# Side-chain substitutions in a minibinder against a FAM69 kinase-domain protein

The site on the FAM69 protein-kinase domain-containing protein posed a mixed chemical problem. Aliphatic and aromatic side chains from helices, strands and loops lay among polar and charged groups, so a binder had to cover nonpolar surface while accommodating groups that normally interact with water. A 65-residue minibinder faced this site with its second and third helices.

Target sequence: MNLICLSLVKLLFYLAHSPLGSIVLLDFQPRQFVMVDGNLKVTDMDDASTEELSCKEDKDCTLDFPTKSFPLKCSALGKCEGINEKKNLFNAYRYFFTYLLPHSAPPALRPFLSDILNATGDLRYGINETLKAFEKVLHLYKSGLYLQKRPLLLKDYISLKGFRTVEGEDYKCWPSYSHLGCLLSVHGAEEAAAICNSQAQCQSFIITQQRTWTGRPLASFQSSLTDLIPDANAVVYIKRSASSGKRL

Starting binder sequence: SKMTLKELKEAFEELAKEYEDDNEKAVLKIFSAIDWYIEFQDPTKEEIEEAFSLFMKAMDKVTNR

The predicted pose of the binder on its target:
Amino acid sequence: MNLICLSLVKLLFYLAHSPLGSIVLLDFQPRQFVMVDGNLKVTDMDDASTEELSCKEDKDCTLDFPTKSFPLKCSALGKCEGINEKKNLFNAYRYFFTYLLPHSAPPALRPFLSDILNATGDLRYGINETLKAFEKVLHLYKSGLYLQKRPLLLKDYISLKGFRTVEGEDYKCWPSYSHLGCLLSVHGAEEAAAICNSQAQCQSFIITQQRTWTGRPLASFQSSLTDLIPDANAVVYIKRSASSGKRL
Amino acid sequence: SKMTLKELKEAFEELAKEYEDDNEKAVLKIFSAIDWYIEFQDPTKEEIEEAFSLFMKAMDKVTNR
């Protein structure tokens, strides 16, 4: 799950609802953002503005980008409705969401992320809808509710509680937390079993006490069973087909 | 041994060059590298903030090329 995109959406929400009015970032570039105490912040607010474009009619409220234009409404107060928040949101789409959103979630959550990507790229969502959609995806991801209809795949695995394997190079997968092998964030062992079943090279996986920032376990996937090492906080899972395949 | 911030910056530059024909993959590889650094190199608060600054500079360069 992508912390940068969520942190950015929260920042843009605060900018849209500031006490001084909706704030637009006029020089929206990745280099303008820094992380401070886990919160995304803008390095230079001199390029920020609360000025909203004045208008007489809707045609005065065309929001233009190099590759795309969006017609907005002229309000009864003579201001283009939501122009500042939509400028920020489309810039977040083209600089961050298009690159980071599609690949950081389990397959069951990818349709939700694709809906966010499409709705922000078409500006069908404002910042409020975008934040709510991100919060929904994060809730599903942390709770594991995206797994409600999963098959019971662990019955096809032998579990060895209190063991891990010897570390070493193995097959790589994408995206992995290890450059030497396949280390993925999972909700639990049942999800790890589904991933191992989907990967032709996978014969076993190990779950330890390692956790990501969301509190999710990490599973290490392996093409073969190596030597077992005692570890009270680990479990090795082995495909039953892999164990039976060792005998002729 | 623990990866230094200089080594992390060099890794970003190498990934951007390796995937110069594919910005999407370049950004994803660079993001995976900083995510690994934050989760597994036990960096200090100051190191995390500098790593993020390095990541944003690399992101800016890739997305604007």

All structures and outcomes were computed from predictions of the interface, and none was measured. Each mutant was made from the running best, initially the starting design, and compared with it.

## F31A

F31A, in helix 2, left the ranking about the same and was not kept. Phe31 had lain against the target's Asn2, Ile4 and Leu100, whereas Ala31 touched only target Met1. The ring apparently contributed little net benefit despite its contacts.

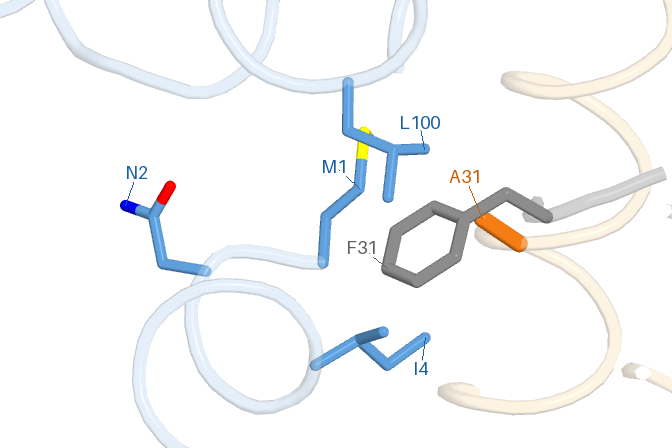
F31A is shown with target Met1, Asn2, Ile4 and Leu100, with the old side chain in gray, the new one in orange and target residues in blue. In every panel, a dashed line is a polar contact in that particular model; some don't hold up in repeat predictions, and the text doesn't count them.

## M56F

Predicted affinity increased with M56F, in helix 3, and this mutant became the running best. Met56 had contacted target Pro30, Phe33 and Phe96. Phe56 gave up Pro30 but added target Ile4, Val34 and Leu40, taking over the last two from binder Phe52. A broad, rigid ring probably filled this hydrophobic pocket more completely than the flexible thioether chain.

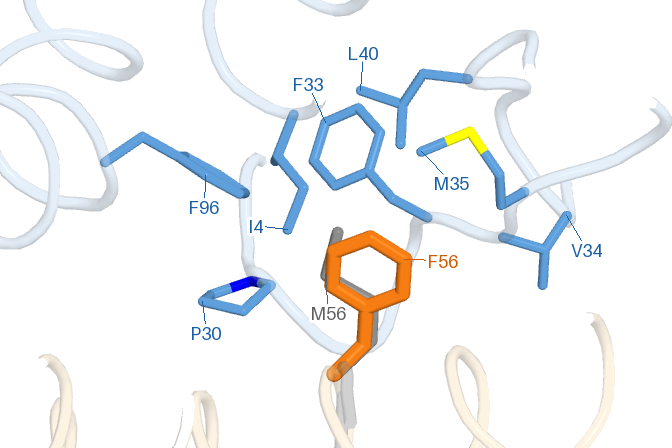
M56F is shown among target Ile4, Pro30, Phe33, Val34, Leu40 and Phe96.

## M59Q

The helix 3 mutant M59Q ranked worse and was dropped. Gln59 retained methionine's contacts with target Pro30 and Phe96, lost Leu100 and formed a hydrogen bond to the backbone of target Tyr95. That bond may not have repaid the cost of removing water from an amide in nonpolar surroundings.

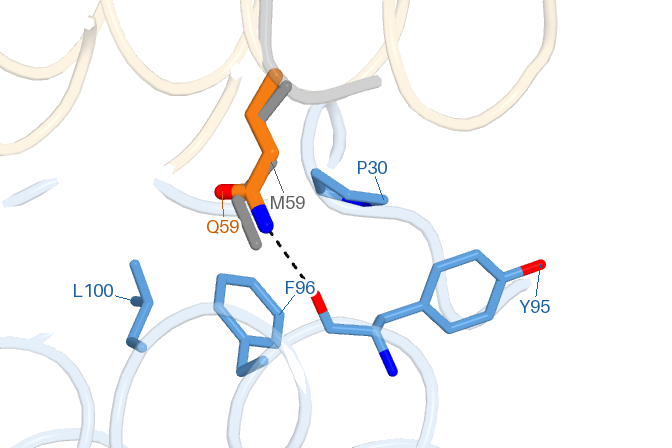
M59Q is shown beside target Pro30, Tyr95, Phe96 and Leu100.

## F56N and D60L

Combining F56N and D60L in helix 3 gave a mutant that ranked far lower and was discarded. Phe56 had occupied the hydrophobic pocket, while binder Asp60 had formed a salt bridge with target Arg31 and a hydrogen bond to its backbone. The mutant could not be placed reliably on the target, so its contacts were unknown. Losing either the ring or the charge could have been costly.

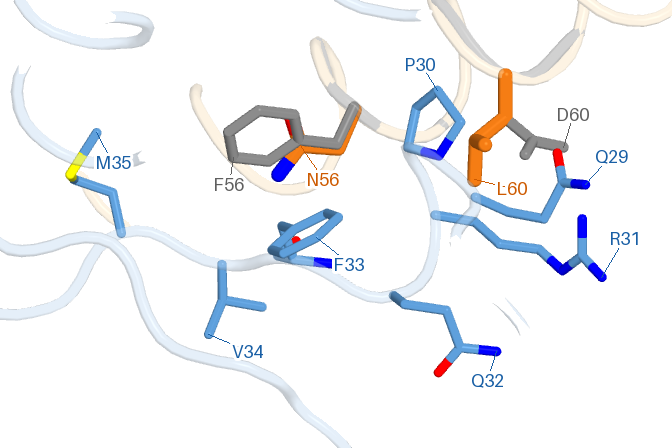
F56N and D60L are laid onto the earlier design's pose, near target Pro30, Arg31, Phe33 and Val34.

## V27W

With V27W in helix 2, the binder was predicted to bind more weakly, and valine was retained. Val27 had rested against target Tyr99. The much larger indole may have been hard to accommodate there, although no dependable binding geometry emerged to support this explanation.

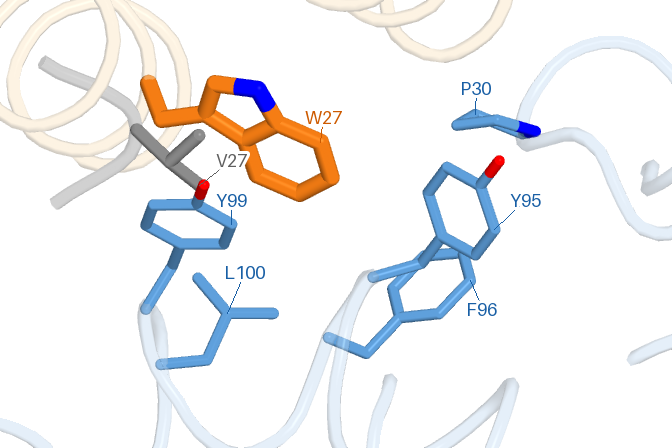
V27W is shown near target Tyr95, Phe96, Tyr99 and Leu100.

## F55V

Predicted affinity was essentially unchanged by F55V, in helix 3, and the running best stayed as it was. Phe55 had touched target Ile4, while Val55 made no persistent target contact. Elsewhere, binder Phe56 gained target Met35, and binder Phe31 and Met59 lost target Asn2 and Leu100, respectively. The ring at position 55 appeared dispensable.

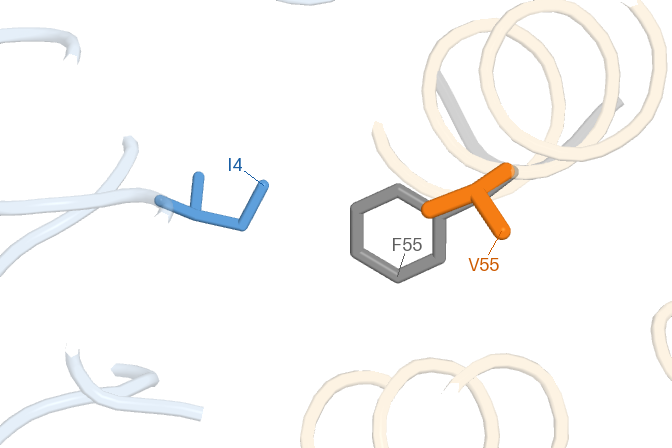
F55V is shown next to target Ile4.

## F56V

The single substitution F56V ranked lower and was not carried forward. Phe56 had reached target Ile4, Phe33, Val34, Leu40 and Phe96, but the mutant's placement was too uncertain to assign contacts. Valine is nonpolar but short, so the result suggested that this pocket required size as well as hydrophobicity.

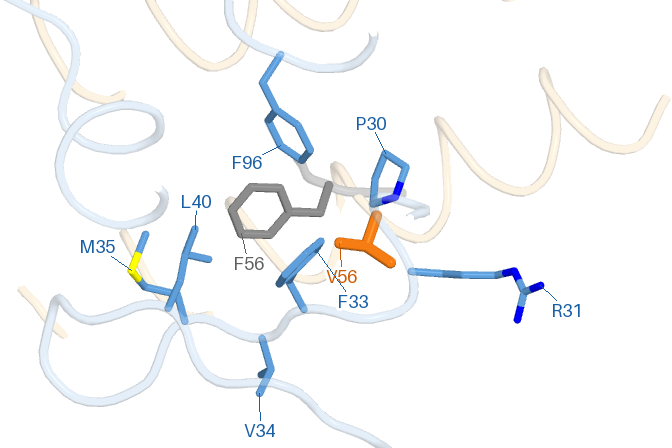
F56V is shown among target Phe33, Val34, Met35, Leu40 and Phe96.

## T63I

T63I, near the end of helix 3, was expected to enhance affinity greatly and entered the running best. In the preceding design, Thr63 had contacted only target Tyr99, whereas Ile63 lay against both Tyr95 and Tyr99. Isoleucine keeps threonine's branched shape but replaces the hydroxyl with an ethyl group, which probably gave the aromatic rings a better nonpolar partner.

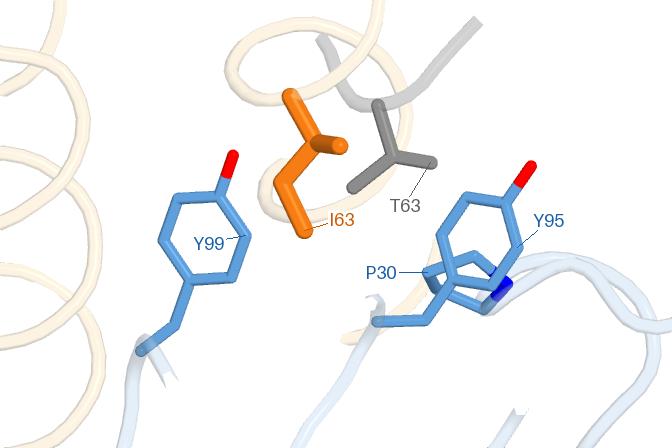
T63I is shown with target Pro30, Tyr95 and Tyr99.

## M59V

Predicted affinity decreased sharply with M59V, so methionine stayed. Met59 had spanned target Pro30, Phe96 and Leu100, but Val59 reached only Pro30. Together with M59Q, this suggested a need for both length and nonpolar character, since glutamine and valine each supplied just one of them.

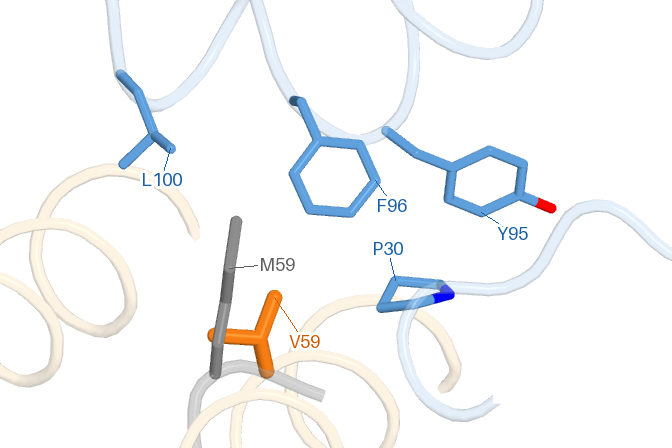
M59V is shown beside target Pro30, Tyr95, Phe96 and Leu100.

## F52Y

The helix 3 mutant F52Y ranked higher and became the running best. Both rings contacted target Ile4 and Met35, and the added hydroxyl had no identified partner on the target. Binder Glu49 also lost its hydrogen bond to the backbone of target Asp37. The contacts therefore did not explain the gain.

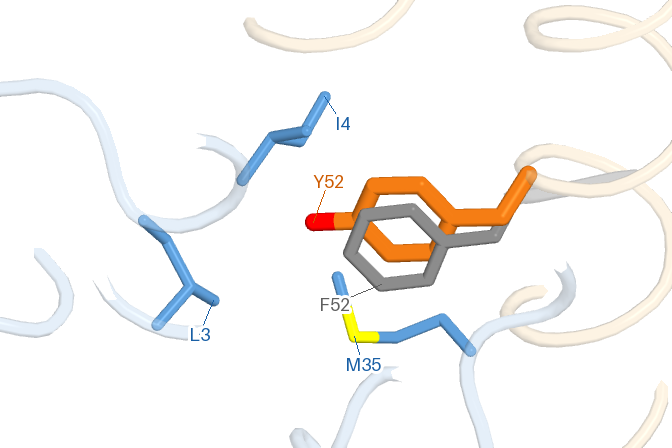
F52Y is shown near target Leu3, Ile4 and Met35.

## D60V

The D60V mutant was predicted to bind far more weakly and was set aside. Val60 still touched target Pro30 and Arg31, but lacked aspartate's salt bridge to Arg31 and its hydrogen bond to that residue's backbone. These polar interactions were probably the main contribution of position 60, and a new contact between binder Phe56 and target Pro30 did not compensate.

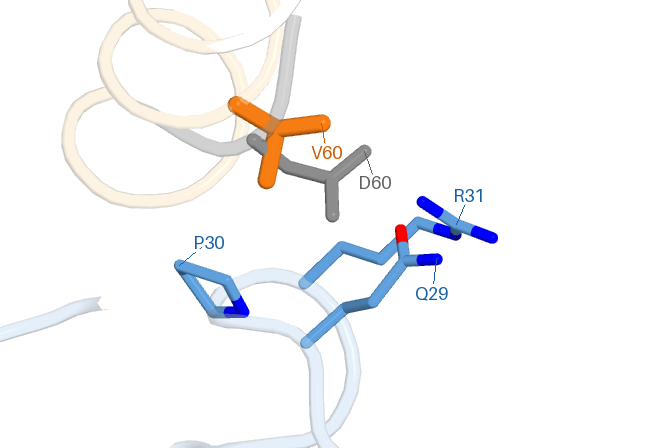
D60V is shown with target Gln29, Pro30 and Arg31.

## Y52R and I63V

Y52R and I63V together ranked far worse, and neither was kept. Arg52 retained target Met35 but lost Ile4, bringing a charge to a nonpolar patch. Val63 kept isoleucine's contacts with target Tyr95 and Tyr99 and added Pro30, although its smaller side chain may have covered the rings less well. The two effects could not be separated.

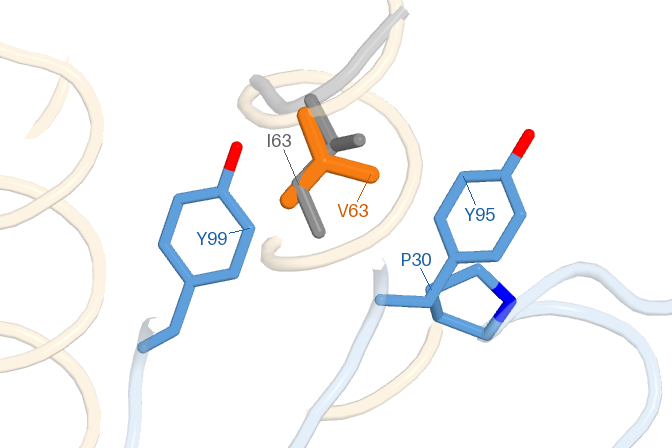
I63V is shown beside target Pro30, Tyr95 and Tyr99.

## E24K and F40L

The helix 2 double mutant carrying E24K and F40L was predicted to bind more tightly, and both substitutions joined the running best. Lys24 touched target Tyr99, as Glu24 had, despite the reversed charge. Binder Leu40 kept phenylalanine's contacts with target Tyr177 and Gln210 but lost Leu183 and Leu218. These changes offered no clear reason for the improvement, and neither substitution could be credited alone.

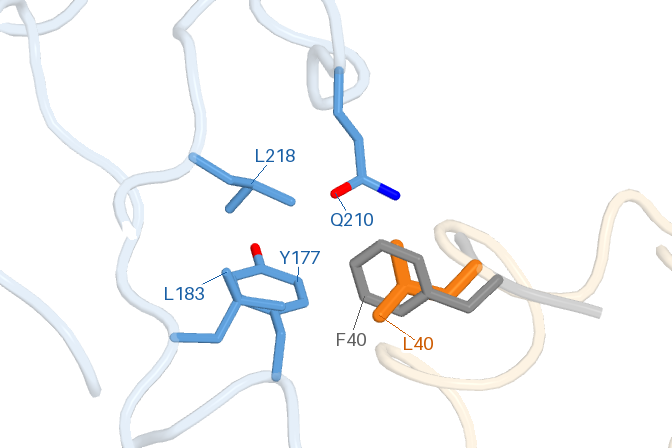
F40L is shown among target Tyr177, Leu183, Gln210 and Leu218.

## F56Y

F56Y was expected to reduce affinity greatly, and phenylalanine was retained. Tyr56 contacted the same target residues as Phe56, namely Ile4, Phe33, Val34, Leu40 and Phe96, but formed no hydrogen bond to the target. Burying an unpaired hydroxyl in a close-fitting nonpolar pocket was a plausible cause. The same chemical change had thus produced opposite outcomes at binder positions 52 and 56, one helical turn apart.

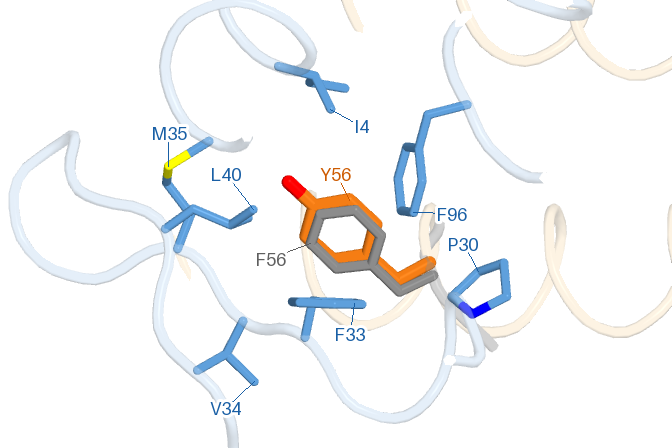
F56Y is shown among target Ile4, Phe33, Val34, Leu40 and Phe96.

## E49N and I63W

The helix 3 pair E49N and I63W ranked far lower and was rejected. Glu49 had touched target Val36 and sat near the like-charged Asp37, whereas Asn49 formed a hydrogen bond to the Asp37 backbone. Trp63 still met target Tyr95 and Tyr99. However, binder Lys45 lost its salt bridge to target Asp37, and binder Met59 lost target Leu100. The bulky indole may have shifted the helix, but either substitution could have been responsible.

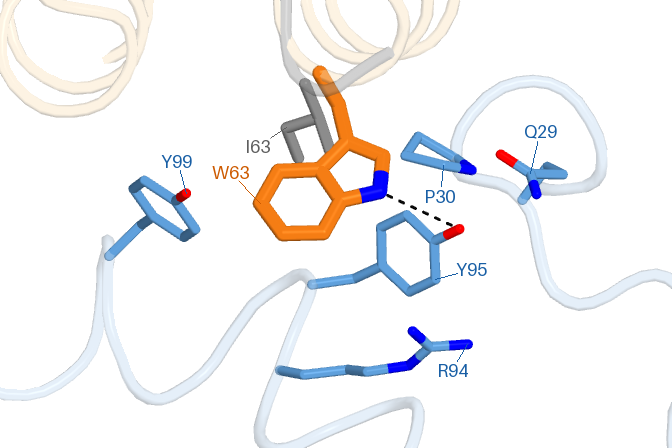
I63W is shown near target Gln29, Pro30, Arg94, Tyr95 and Tyr99.

## K29I and E39H

K29I and E39H, both in helix 2, together left predicted affinity about level and were not adopted. Ile29 lay against target Trp174, as lysine had. His39 reproduced glutamate's contacts with target Tyr177 and Thr212 and its hydrogen bond to the Trp213 backbone. These loop contacts apparently did not depend on the original charges.

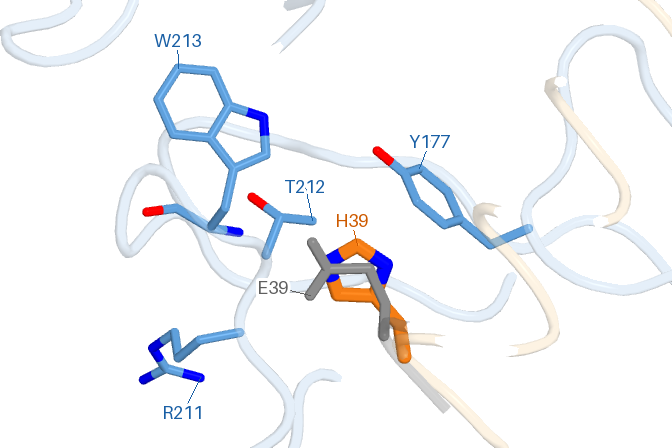
E39H is shown with target Tyr177, Arg211, Thr212 and Trp213.

## Y52F

The reversion Y52F ranked worse, so tyrosine remained. Phe52 preserved the contacts with target Ile4 and Met35, and binder Glu49 regained its hydrogen bond to the backbone of target Asp37. The result agreed with F52Y, although the contacts again left the preference for tyrosine unexplained.

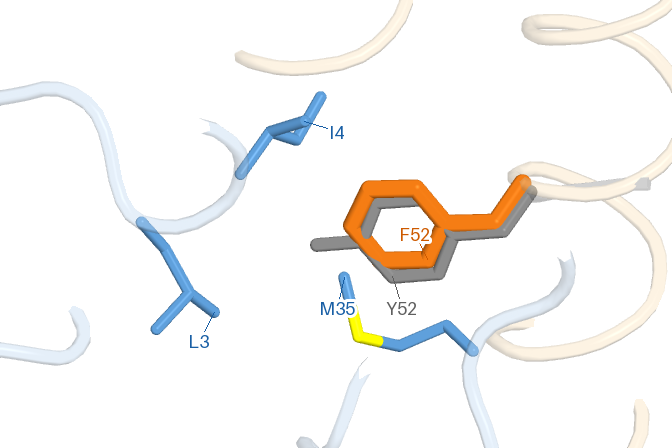
Y52F is shown near target Leu3, Ile4 and Met35.

## The final design

The best design overall carried E24K, F40L, F52Y, M56F and T63I, and it ranked far better than the start. Its interface was predicted with confidence.

Final binder sequence: SKMTLKELKEAFEELAKEYEDDNKKAVLKIFSAIDWYIELQDPTKEEIEEAYSLFFKAMDKVINR

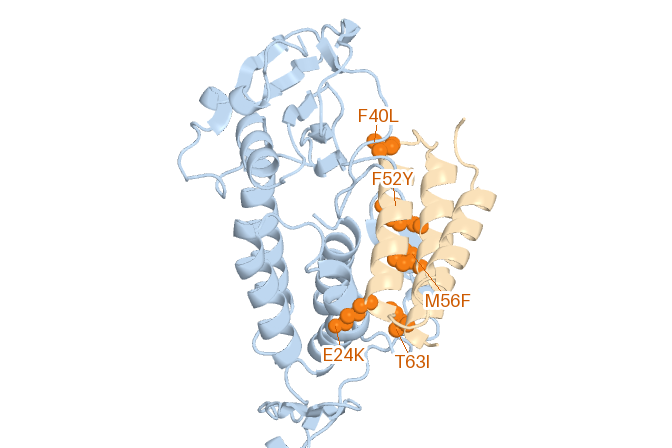
The whole final complex is shown with the target in pale blue, the binder in pale orange and the side chains that differ from the start as orange spheres.

## What the target wants from a binder

The predictions favored a largely nonpolar face on binder helix 3 with a well-placed negative charge. They preferred phenylalanine at position 56 for the pocket around target Phe33 and Phe96, a long nonpolar methionine at 59, and isoleucine at 63 against target Tyr95 and Tyr99. Aspartate was favored at 60 opposite target Arg31, and tyrosine at 52 beside target Ile4 and Met35.

Helix 2 was generally more tolerant. Binder Lys24 and Leu40 were favored as a pair, while the changes tried at 29, 31 and 39, like that at 55 in helix 3, made little difference.

The predictions argued against a small or polar side chain at 56, even tyrosine, and against a short or polar one at 59. They also disfavored a nonpolar replacement for Asp60 and, with less structural certainty, tryptophan at 27. Arginine at 52 and tryptophan at 63 were suspect, but each was tested only alongside another substitution.